Designing an antibody against the helical face of a LigA domain

The site poses a mixed chemical problem: its helices display leucine, isoleucine and alanine side chains among polar and charged ones, so a binder has to cover nonpolar surface without leaving buried polar groups unpaired. The target is an extradiol ring-cleavage dioxygenase LigAB LigA subunit domain-containing protein from Chloroflexota, and the binder is an antibody Fv. All structures and binding effects described here, however believable, are computed rather than measured.

Target sequence: MSSLQLNAIATRALLDNQFQAAILNGPRRERLNDFDLSEEEIEAVMSIEAPNVDLFIRRLGHLMTTPHLAA

Starting design: VH: QVQLVQSGAEVKKPGASVKVSCKASGYTFTDYLINWVRQATGQGLEWMGGMIVENGETGYAQKFQGRVTMTTNTAISTAYMELSSLRSEDTAVYYCVRQLNIFLPKNFGIALDPWGQGTLVTVSS VL: QSVLTQPPSASGTPGQRVTISCSGSSSNIGAFGVSWYQQLPGTAPKLLIYSNNKRPSGVPDRFSGSKSGTSASLAIGGLQSEDEADYYCAAADSSSNTLGVFGGGTRLTVL

Predicted complex (target, then binder):
Amino acid sequence: MSSLQLNAIATRALLDNQFQAAILNGPRRERLNDFDLSEEEIEAVMSIEAPNVDLFIRRLGHLMTTPHLAA
Amino acid sequence: QVQLVQSGAEVKKPGASVKVSCKASGYTFTDYLINWVRQATGQGLEWMGGMIVENGETGYAQKFQGRVTMTTNTAISTAYMELSSLRSEDTAVYYCVRQLNIFLPKNFGIALDPWGQGTLVTVSS
Amino acid sequence: QSVLTQPPSASGTPGQRVTISCSGSSSNIGAFGVSWYQQLPGTAPKLLIYSNNKRPSGVPDRFSGSKSGTSASLAIGGLQSEDEADYYCAAADSSSNTLGVFGGGTRLTVL
Repeated sequence: MSSLQLNAIATRALLDNQFQAAILNGPRRERLNDFDLSEEEIEAVMSIEAPNVDLFIRRLGHLMTTPHLAA
Repeated sequence: QVQLVQSGAEVKKPGASVKVSCKASGYTFTDYLINWVRQATGQGLEWMGGMIVENGETGYAQKFQGRVTMTTNTAISTAYMELSSLRSEDTAVYYCVRQLNIFLPKNFGIALDPWGQGTLVTVSS
Repeated sequence: QSVLTQPPSASGTPGQRVTISCSGSSSNIGAFGVSWYQQLPGTAPKLLIYSNNKRPSGVPDRFSGSKSGTSASLAIGGLQSEDEADYYCAAADSSSNTLGVFGGGTRLTVL
């Protein structure tokens, strides 16, 4: 997963309350379709458990260190 | 070299609109985000909004919601910021700035580099 | 009123070490990386520090940053006359949905 897509997701989660709500507590997969992600990458983001946007972004960043998810 | 070059100074009357352009060179325009920040004379920096250039999605500071529109023309690597219903309080230097794609593994943060040279917008009656 | 609080001014003499503080909250400095910007008179700001303590290429190592809790600090060692400028801290803020909340700025005078 490229740093561009991760940076864009994190940025959007901070900028947009509707996107943030969807990512944390709503139709996350539907929102992720707005990004250039493979199905494997989508499933990795879908596996993130976070109670708030801070922790979501932090865990999103850890996907950059996973070799098979690096872009 | 990575560079952002902005359109020239503007003088406007209250109630008018202004559109500032920002041409990027030296990097792949769609690989980064663009932010707009303004600075009134003798005052601090104020974030106005940002855009994910790749897909056109924007976010605006609440203060400017409804008055600002940020757009791009990716064919010419150019970003635009339009501010409507201008008031004297909108007199400021307006900067476009690239947001770097920094690695996020515990410490998401913005890094703004480079900045455009700034565009003075003067609103006076 | 700026979300991040900086002293409005600071001063030092050539060769001194000066620090500039930046105070925020758990939703900004406490959660996200801090960046610092130098603005020389009549110019656009320039990135000085990102991710709390990292320098981009071309920034001298006499500039350093740190963060503890909800506060950040910029240190300038070996102060030089060309360091006379305005300095701004910035961070993202999860409570206000903004990419960048800025401090009010600190005007550094080199005596």

Numbering is sequential along each chain and follows no antibody scheme. At the start, the heavy-chain loops meet target Ala8, Thr11, Arg12 and Met64, while the light-chain loops reach target Leu14, Leu15, Asp54 and Ile57. Each variant is made from, and compared with, the best design so far, called the reference.

Heavy-chain L33V scores far above the starting design. This CDR-H1 residue rests against target Thr11 both before and after, and the new contacts appear nearby: heavy-chain Asp31 reaches target Leu4, and heavy-chain Ile52 reaches target Thr11 and Arg12. The shorter valine probably lets the neighbouring loops settle closer to the helix. This variant becomes the reference.

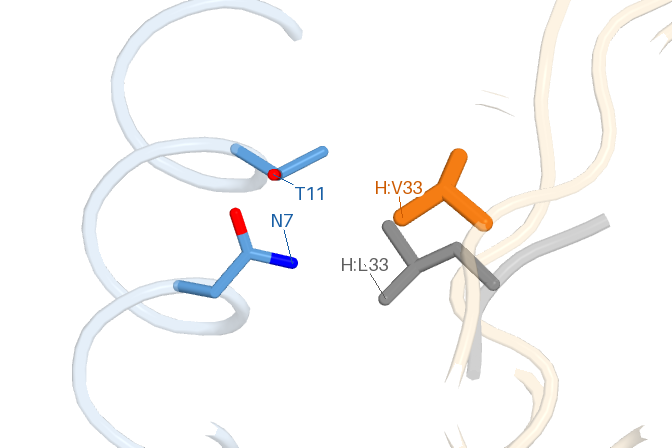
Heavy-chain L33V, with the old side chain gray, the new one orange, and target Asn7 and Thr11 blue. Throughout, dashed lines are the polar contacts of just the one model drawn; the text goes by what most predictions agree on, which may be fewer bonds.

Heavy-chain F108E with light-chain T98L scores far below the reference. The CDR-H3 phenylalanine lies against target Ile57 and Arg58, whereas glutamate finds no lasting partner, even with the arginine available. The CDR-L3 mutation gives up only a faint contact with target Leu14. Elsewhere, heavy-chain Asn101 loses its hold on target Ser3 and Asn7. Removing the ring seems the likelier cause, though the pair does not isolate it.

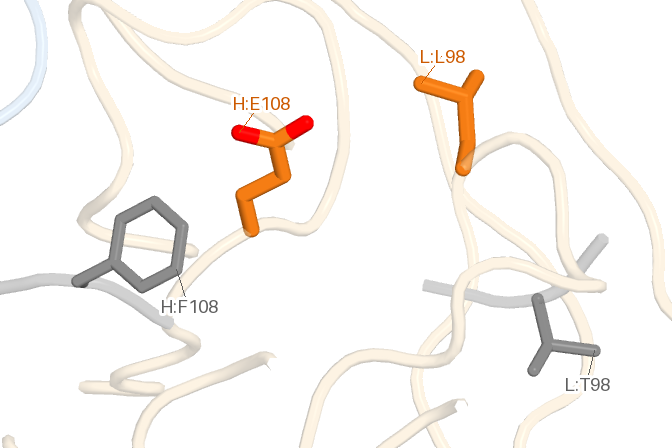
Heavy-chain F108E and light-chain T98L, with the old binder laid onto the new pose.

The heavy-chain pair I52N and E57N also scores far below the reference. In CDR-H2, Ile52 covers target Ala8, Thr11 and Arg12, and its polar replacement holds none of them. Heavy-chain Asn57 still touches target Arg12 but lacks the charge for glutamate's salt bridge. The pose shifts, plausibly because the loop loses nonpolar coverage and charge pairing together.

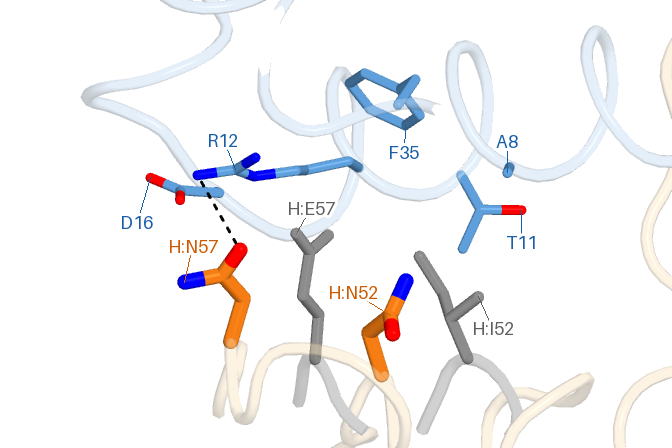
Heavy-chain I52N and E57N near target Ala8, Thr11, Arg12 and Asp16.

Combining heavy-chain I52T and F103L gives a variant that scores far below the reference. In CDR-H3, Leu103 touches the same target residues as the phenylalanine: Leu6, Asn7, Ala10, Ile57, Leu60, Gly61 and Met64. Heavy-chain Thr52, however, only grazes target Ala8 and Thr11. Together with the previous variant, this suggests that the position needs isoleucine's nonpolar bulk, although neither replacement is tested alone.

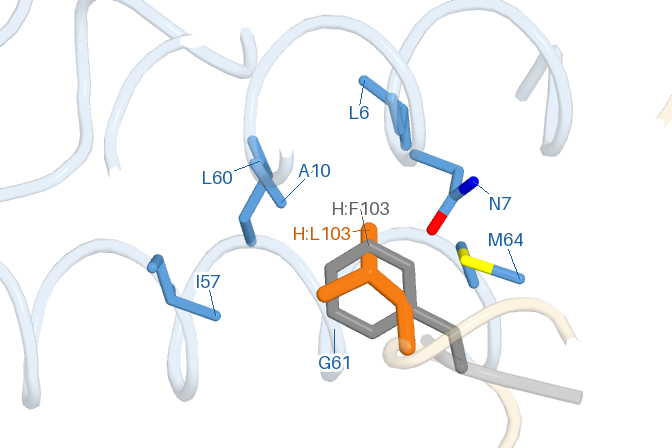
Heavy-chain F103L among target Leu6, Ala10, Ile57, Leu60 and Met64.

On its own, light-chain S94E scores far below the reference. The CDR-L3 serine sits at the edge of contact with target Leu14, Gln20, Val53 and Asp54. The variant cannot be placed reliably, so its contacts are unknown. A longer, negative side chain may crowd this space and repel target Asp54.

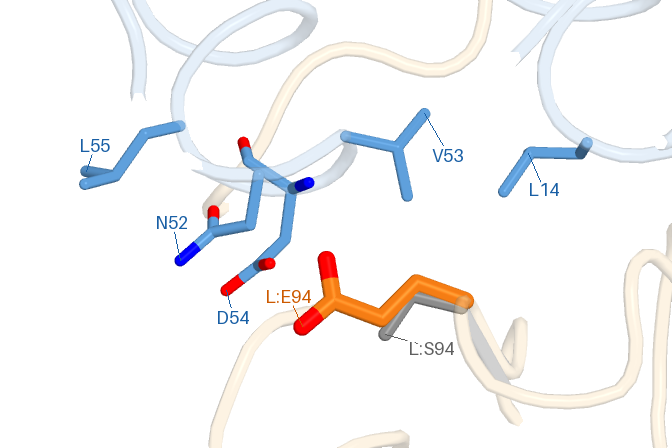
Light-chain S94E laid onto the earlier design's pose, near target Leu14, Val53 and Asp54.

Heavy-chain E57T with light-chain L99V scores about level with the reference and is not kept. The threonine stays against target Arg12 without a salt bridge. In CDR-L3, valine retains target Leu15 but gives up Thr11 and Leu14. A hydrogen bond gained between heavy-chain Gln99 and target Thr11 may compensate. The salt bridge thus looks dispensable, which points further toward heavy-chain I52N as the harmful half of the earlier asparagine pair.

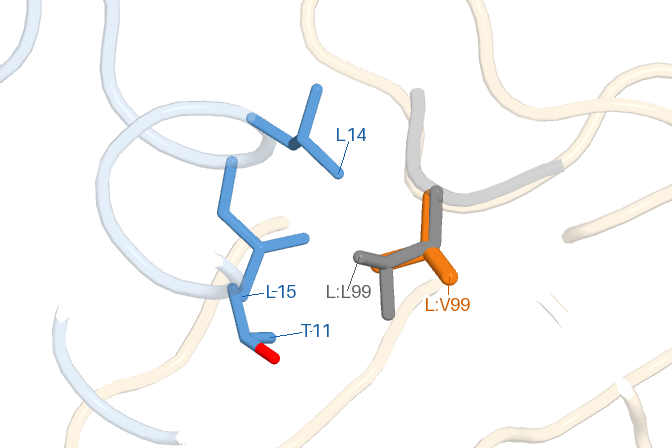
Light-chain L99V beside target Thr11, Leu14 and Leu15.

With heavy-chain E54Q and light-chain K54E, the design scores above the reference. The CDR-H2 glutamate only brushes target Gln5, while glutamine, whose amide can both donate and accept, forms a hydrogen bond with it. Heavy-chain Phe108 also trades target Ile57 for Gly61. The CDR-L2 position makes no stable contact in either form, so the glutamine is the more visible explanation, though a longer-range charge effect is possible. Both mutations are carried forward.

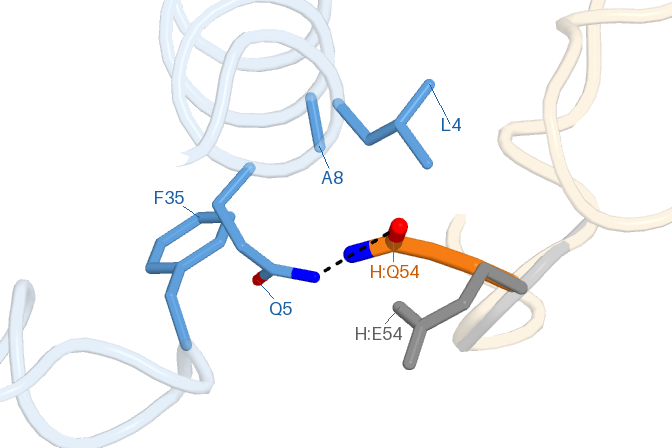
Heavy-chain E54Q with target Leu4, Gln5, Ala8 and Phe35.

Heavy-chain D31L plus I102T scores below the new reference. The CDR-H1 leucine meets target Leu4, as the aspartate does. In CDR-H3, Ile102 covers target Ala10 and Thr11 and hydrogen-bonds through its backbone to target Asn7, but threonine keeps only a glancing contact with that asparagine. The isoleucine side chain may hold the loop where its backbone can bond.

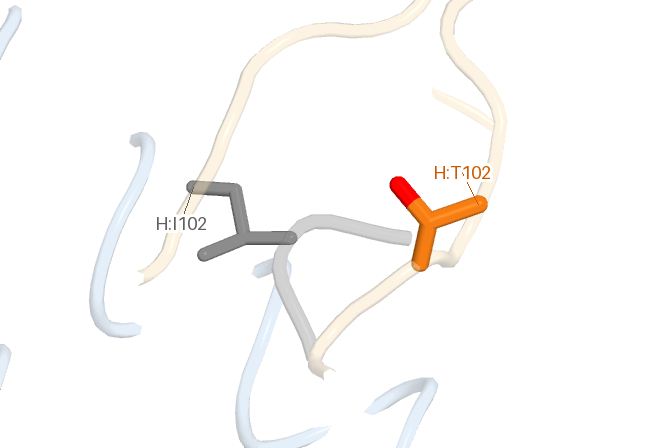
Heavy-chain I102T, with the old binder superimposed on the new pose.

Heavy-chain Q99N and F103Q together score about the same as the reference, which stays in place. The shorter asparagine loses a marginal contact with target Thr11. The new glutamine leaves the phenylalanine's broad, largely nonpolar patch and merely skims target Ser3. The pose shifts, however, bringing heavy-chain Leu104 onto target Leu6 and Gly61, and heavy-chain Pro105 onto target Thr65. CDR-H3 apparently makes up for the ring by using its neighbours.

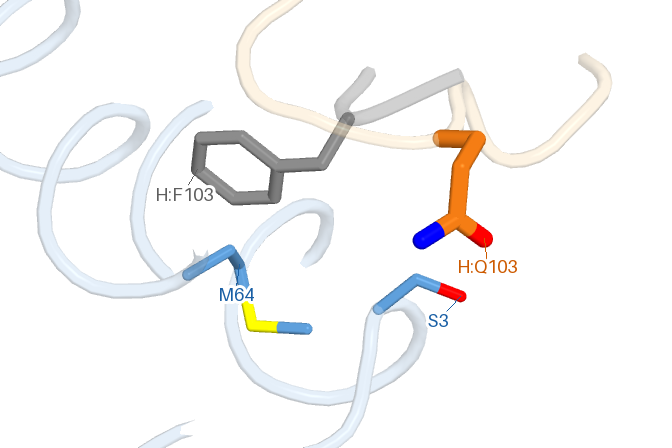
Heavy-chain F103Q near target Ser3 and Met64, with the old binder laid onto the new pose.

A variant carrying heavy-chain L104Y and light-chain A92W scores below the reference. Neither leucine nor tyrosine engages the target from this CDR-H3 position. The CDR-L3 tryptophan makes fuller contact with target Leu14 than alanine does, but light-chain Phe32 loses target Ile57, and heavy-chain Ile102 moves its packing from target Thr11 to Asn7. The added bulk may disturb more than it contributes.

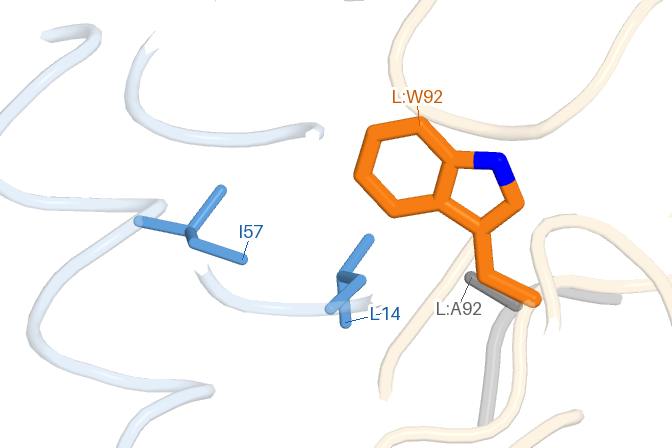
Light-chain A92W next to target Leu14 and Ile57.

Heavy-chain V33L with light-chain T98S likewise scores below the reference. The restored leucine still touches target Thr11, but heavy-chain Ile102 comes off target Ala10 and Thr11. The serine loses only a slight contact with target Leu14. Since L33V is favorable in isolation, its reversal probably accounts for much of the decline.

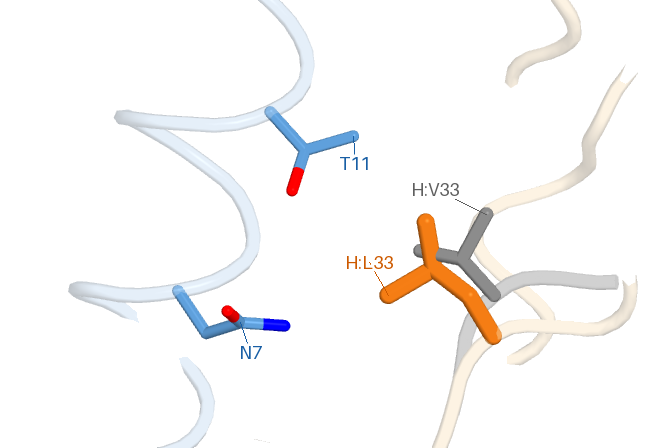
Heavy-chain V33L beside target Asn7 and Thr11.

Pairing heavy-chain I102P with light-chain N97G yields a score below the reference. Proline loses the isoleucine's backbone hydrogen bond to target Asn7 and its packing against target Ala10 and Thr11. In CDR-L3, glycine has no side chain to replace the asparagine's hydrogen bond to target Asn17. Either loss could matter.

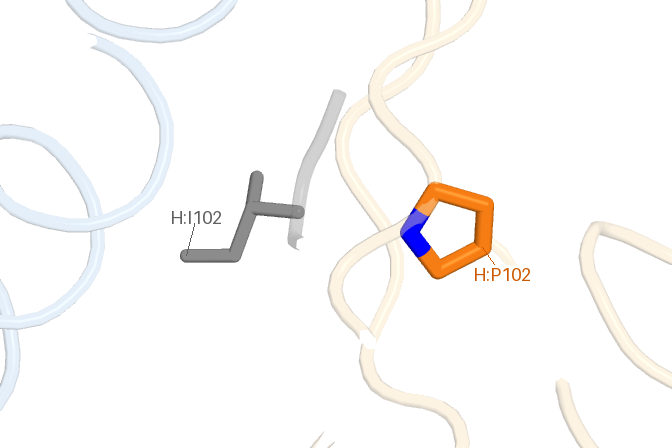
Heavy-chain I102P in the paired variant, with the old binder laid onto the new pose.

Heavy-chain I102P alone also scores below the reference, so it is costly even without the light-chain mutation. Again the proline has no lasting contact, and here the adjacent heavy-chain Phe103 loses target Ala10 and Ile57. Proline lacks a backbone amide hydrogen and restricts the loop's shape, and either property could undo the fit around target Asn7.

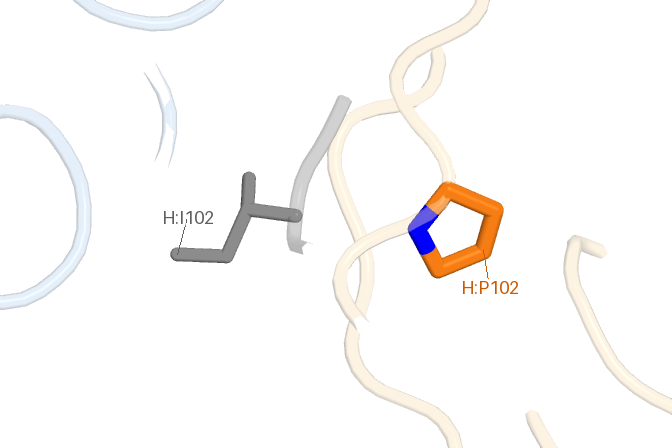
Heavy-chain I102P as a single mutation, with the old binder superimposed on the new pose.

The single mutation heavy-chain L100R scores below the reference. This CDR-H3 leucine scarcely reaches target Asn7, and arginine makes no stable contact. So small a difference in contacts does not explain the result.

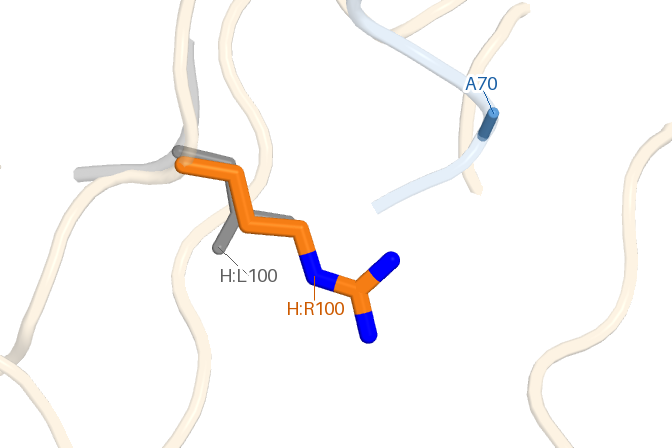
Heavy-chain L100R with target Ala70.

Together, heavy-chain G59L and F108H score far below the reference. Beforehand, the CDR-H2 glycine just reaches target Leu15, and the phenylalanine lies along target Arg58, Gly61 and His62. The variant's pose is too uncertain to read. Leucine may not fit where glycine sits, and the smaller, more polar histidine may cover the helix poorly, but their effects cannot be separated.

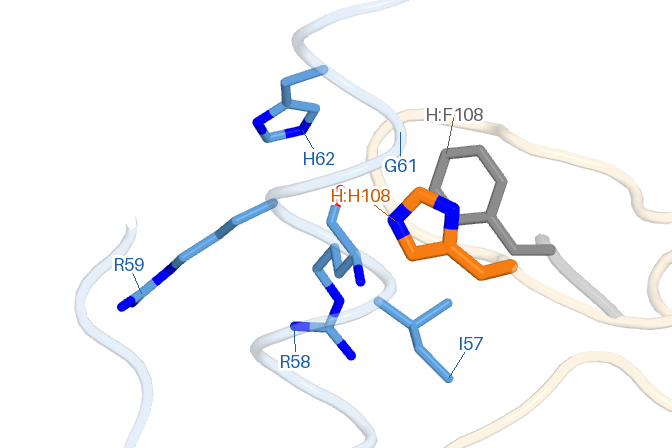
Heavy-chain F108H with target Ile57, Arg58, Gly61 and His62.

Heavy-chain L100Y combined with light-chain L99G scores far below the reference. The tyrosine exchanges a faint contact with target Asn7 for equally faint ones with target Leu69, Ala70 and Ala71. Glycine removes most of the light-chain leucine's coverage of target Leu14 and Leu15. The hydrogen bonds from heavy-chain Gln54 and Ile102 to target Gln5 and Asn7 also disappear. Given the tolerated valine, light-chain position 99 may need at least some nonpolar bulk, though the tyrosine could equally be displacing CDR-H3.

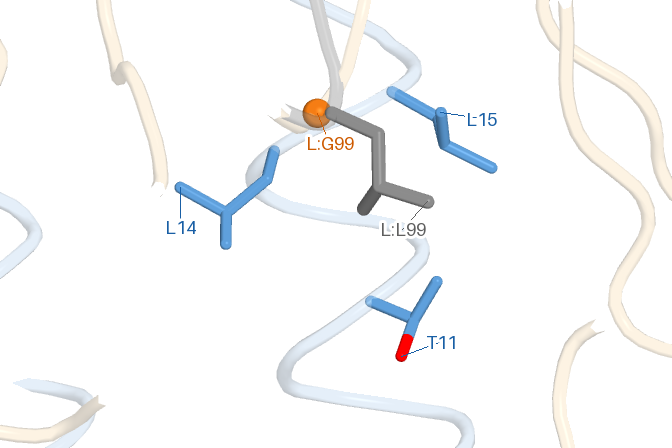
Light-chain L99G beside target Thr11, Leu14 and Leu15.

The variant with heavy-chain K106G and N107D scores above the reference. Neither original CDR-H3 residue holds the target, but the new aspartate forms a salt bridge with target Arg58, and heavy-chain Asn101 gains a hydrogen bond to target Ser3. The glycine makes no contact, yet it may help by removing a positive charge and letting the loop turn more freely. Both mutations enter the reference.

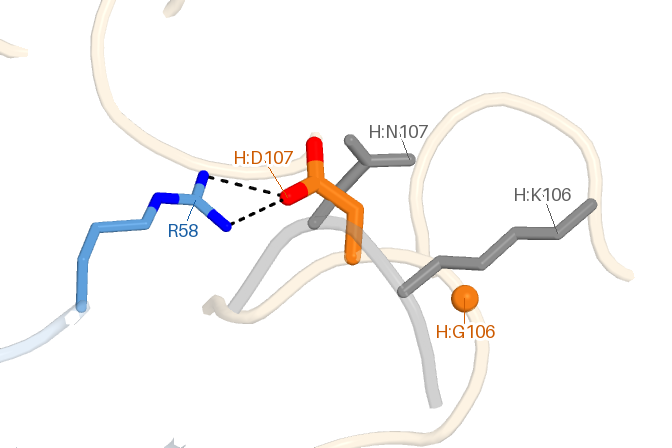
Heavy-chain K106G and N107D with target Arg58.

Heavy-chain Q54M with I110V scores above that reference, and both are kept. Methionine exchanges the glutamine's hydrogen bond to target Gln5 for packing against target Leu4, a natural partner for a flexible nonpolar side chain. Covering that leucine may be worth more than the polar bond. The CDR-H3 position has no lasting target contact as isoleucine or valine, but an indirect contribution remains possible.

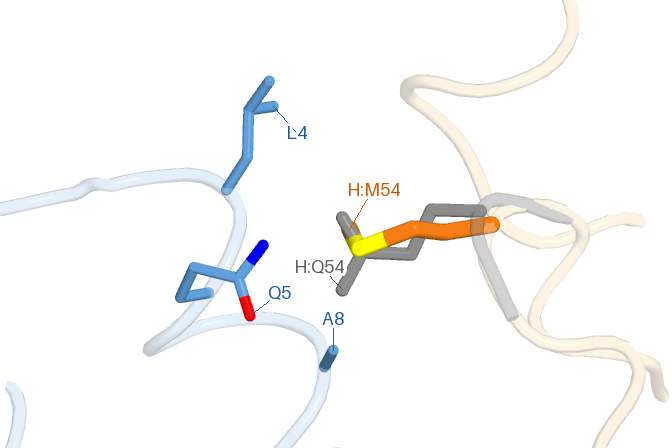
Heavy-chain Q54M near target Leu4, Gln5 and Ala8.

This last variant is the best overall. It scores far above the start, and its interface is predicted with confidence. It carries heavy-chain L33V, E54M (by way of glutamine), K106G, N107D and I110V, along with light-chain K54E.

Final design: VH: QVQLVQSGAEVKKPGASVKVSCKASGYTFTDYVINWVRQATGQGLEWMGGMIVMNGETGYAQKFQGRVTMTTNTAISTAYMELSSLRSEDTAVYYCVRQLNIFLPGDFGVALDPWGQGTLVTVSS VL: QSVLTQPPSASGTPGQRVTISCSGSSSNIGAFGVSWYQQLPGTAPKLLIYSNNERPSGVPDRFSGSKSGTSASLAIGGLQSEDEADYYCAAADSSSNTLGVFGGGTRLTVL

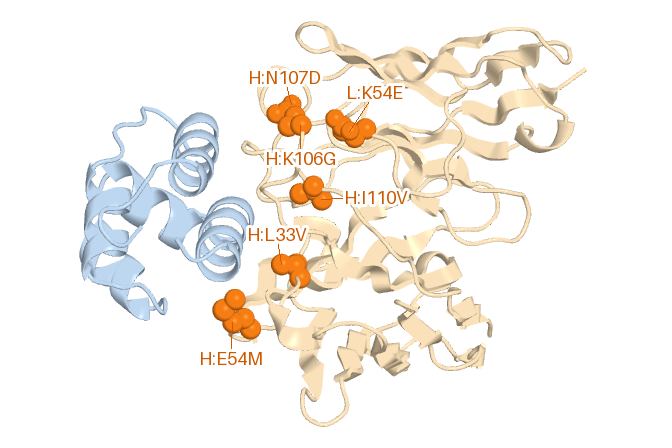
The whole final complex, with the target pale blue, the binder pale orange, and side chains that differ from the start as orange spheres.

The predictions favor a close, largely nonpolar fit along the target helix from Leu4 to Leu15. On the heavy-chain side, that means valine rather than leucine at 33, the only gain traced to a single mutation, with isoleucine at 52 and probably methionine at 54. Heavy-chain Ile102 supplies both packing and a backbone hydrogen bond to target Asn7. An aliphatic residue at light-chain 99 covers target Leu15.

Around target Arg58, the predictions favor heavy-chain Phe108 with Asp107 and Gly106 beside it, while target Asp54 is best met by the small, neutral light-chain Ser94, which hydrogen-bonds to it in the final model. Heavy-chain Phe103 and the salt bridge from heavy-chain Glu57 to target Arg12 look prominent, yet each can be replaced in a paired variant with little predicted change. The clearest things to avoid are glutamate at light-chain 94, proline at heavy-chain 102 and arginine at heavy-chain 100. Paired variants also argue, less directly, against polar replacements at heavy-chain 52, 102 and 108, glycine at light-chain 99, and added bulk at heavy-chain 59 or light-chain 92.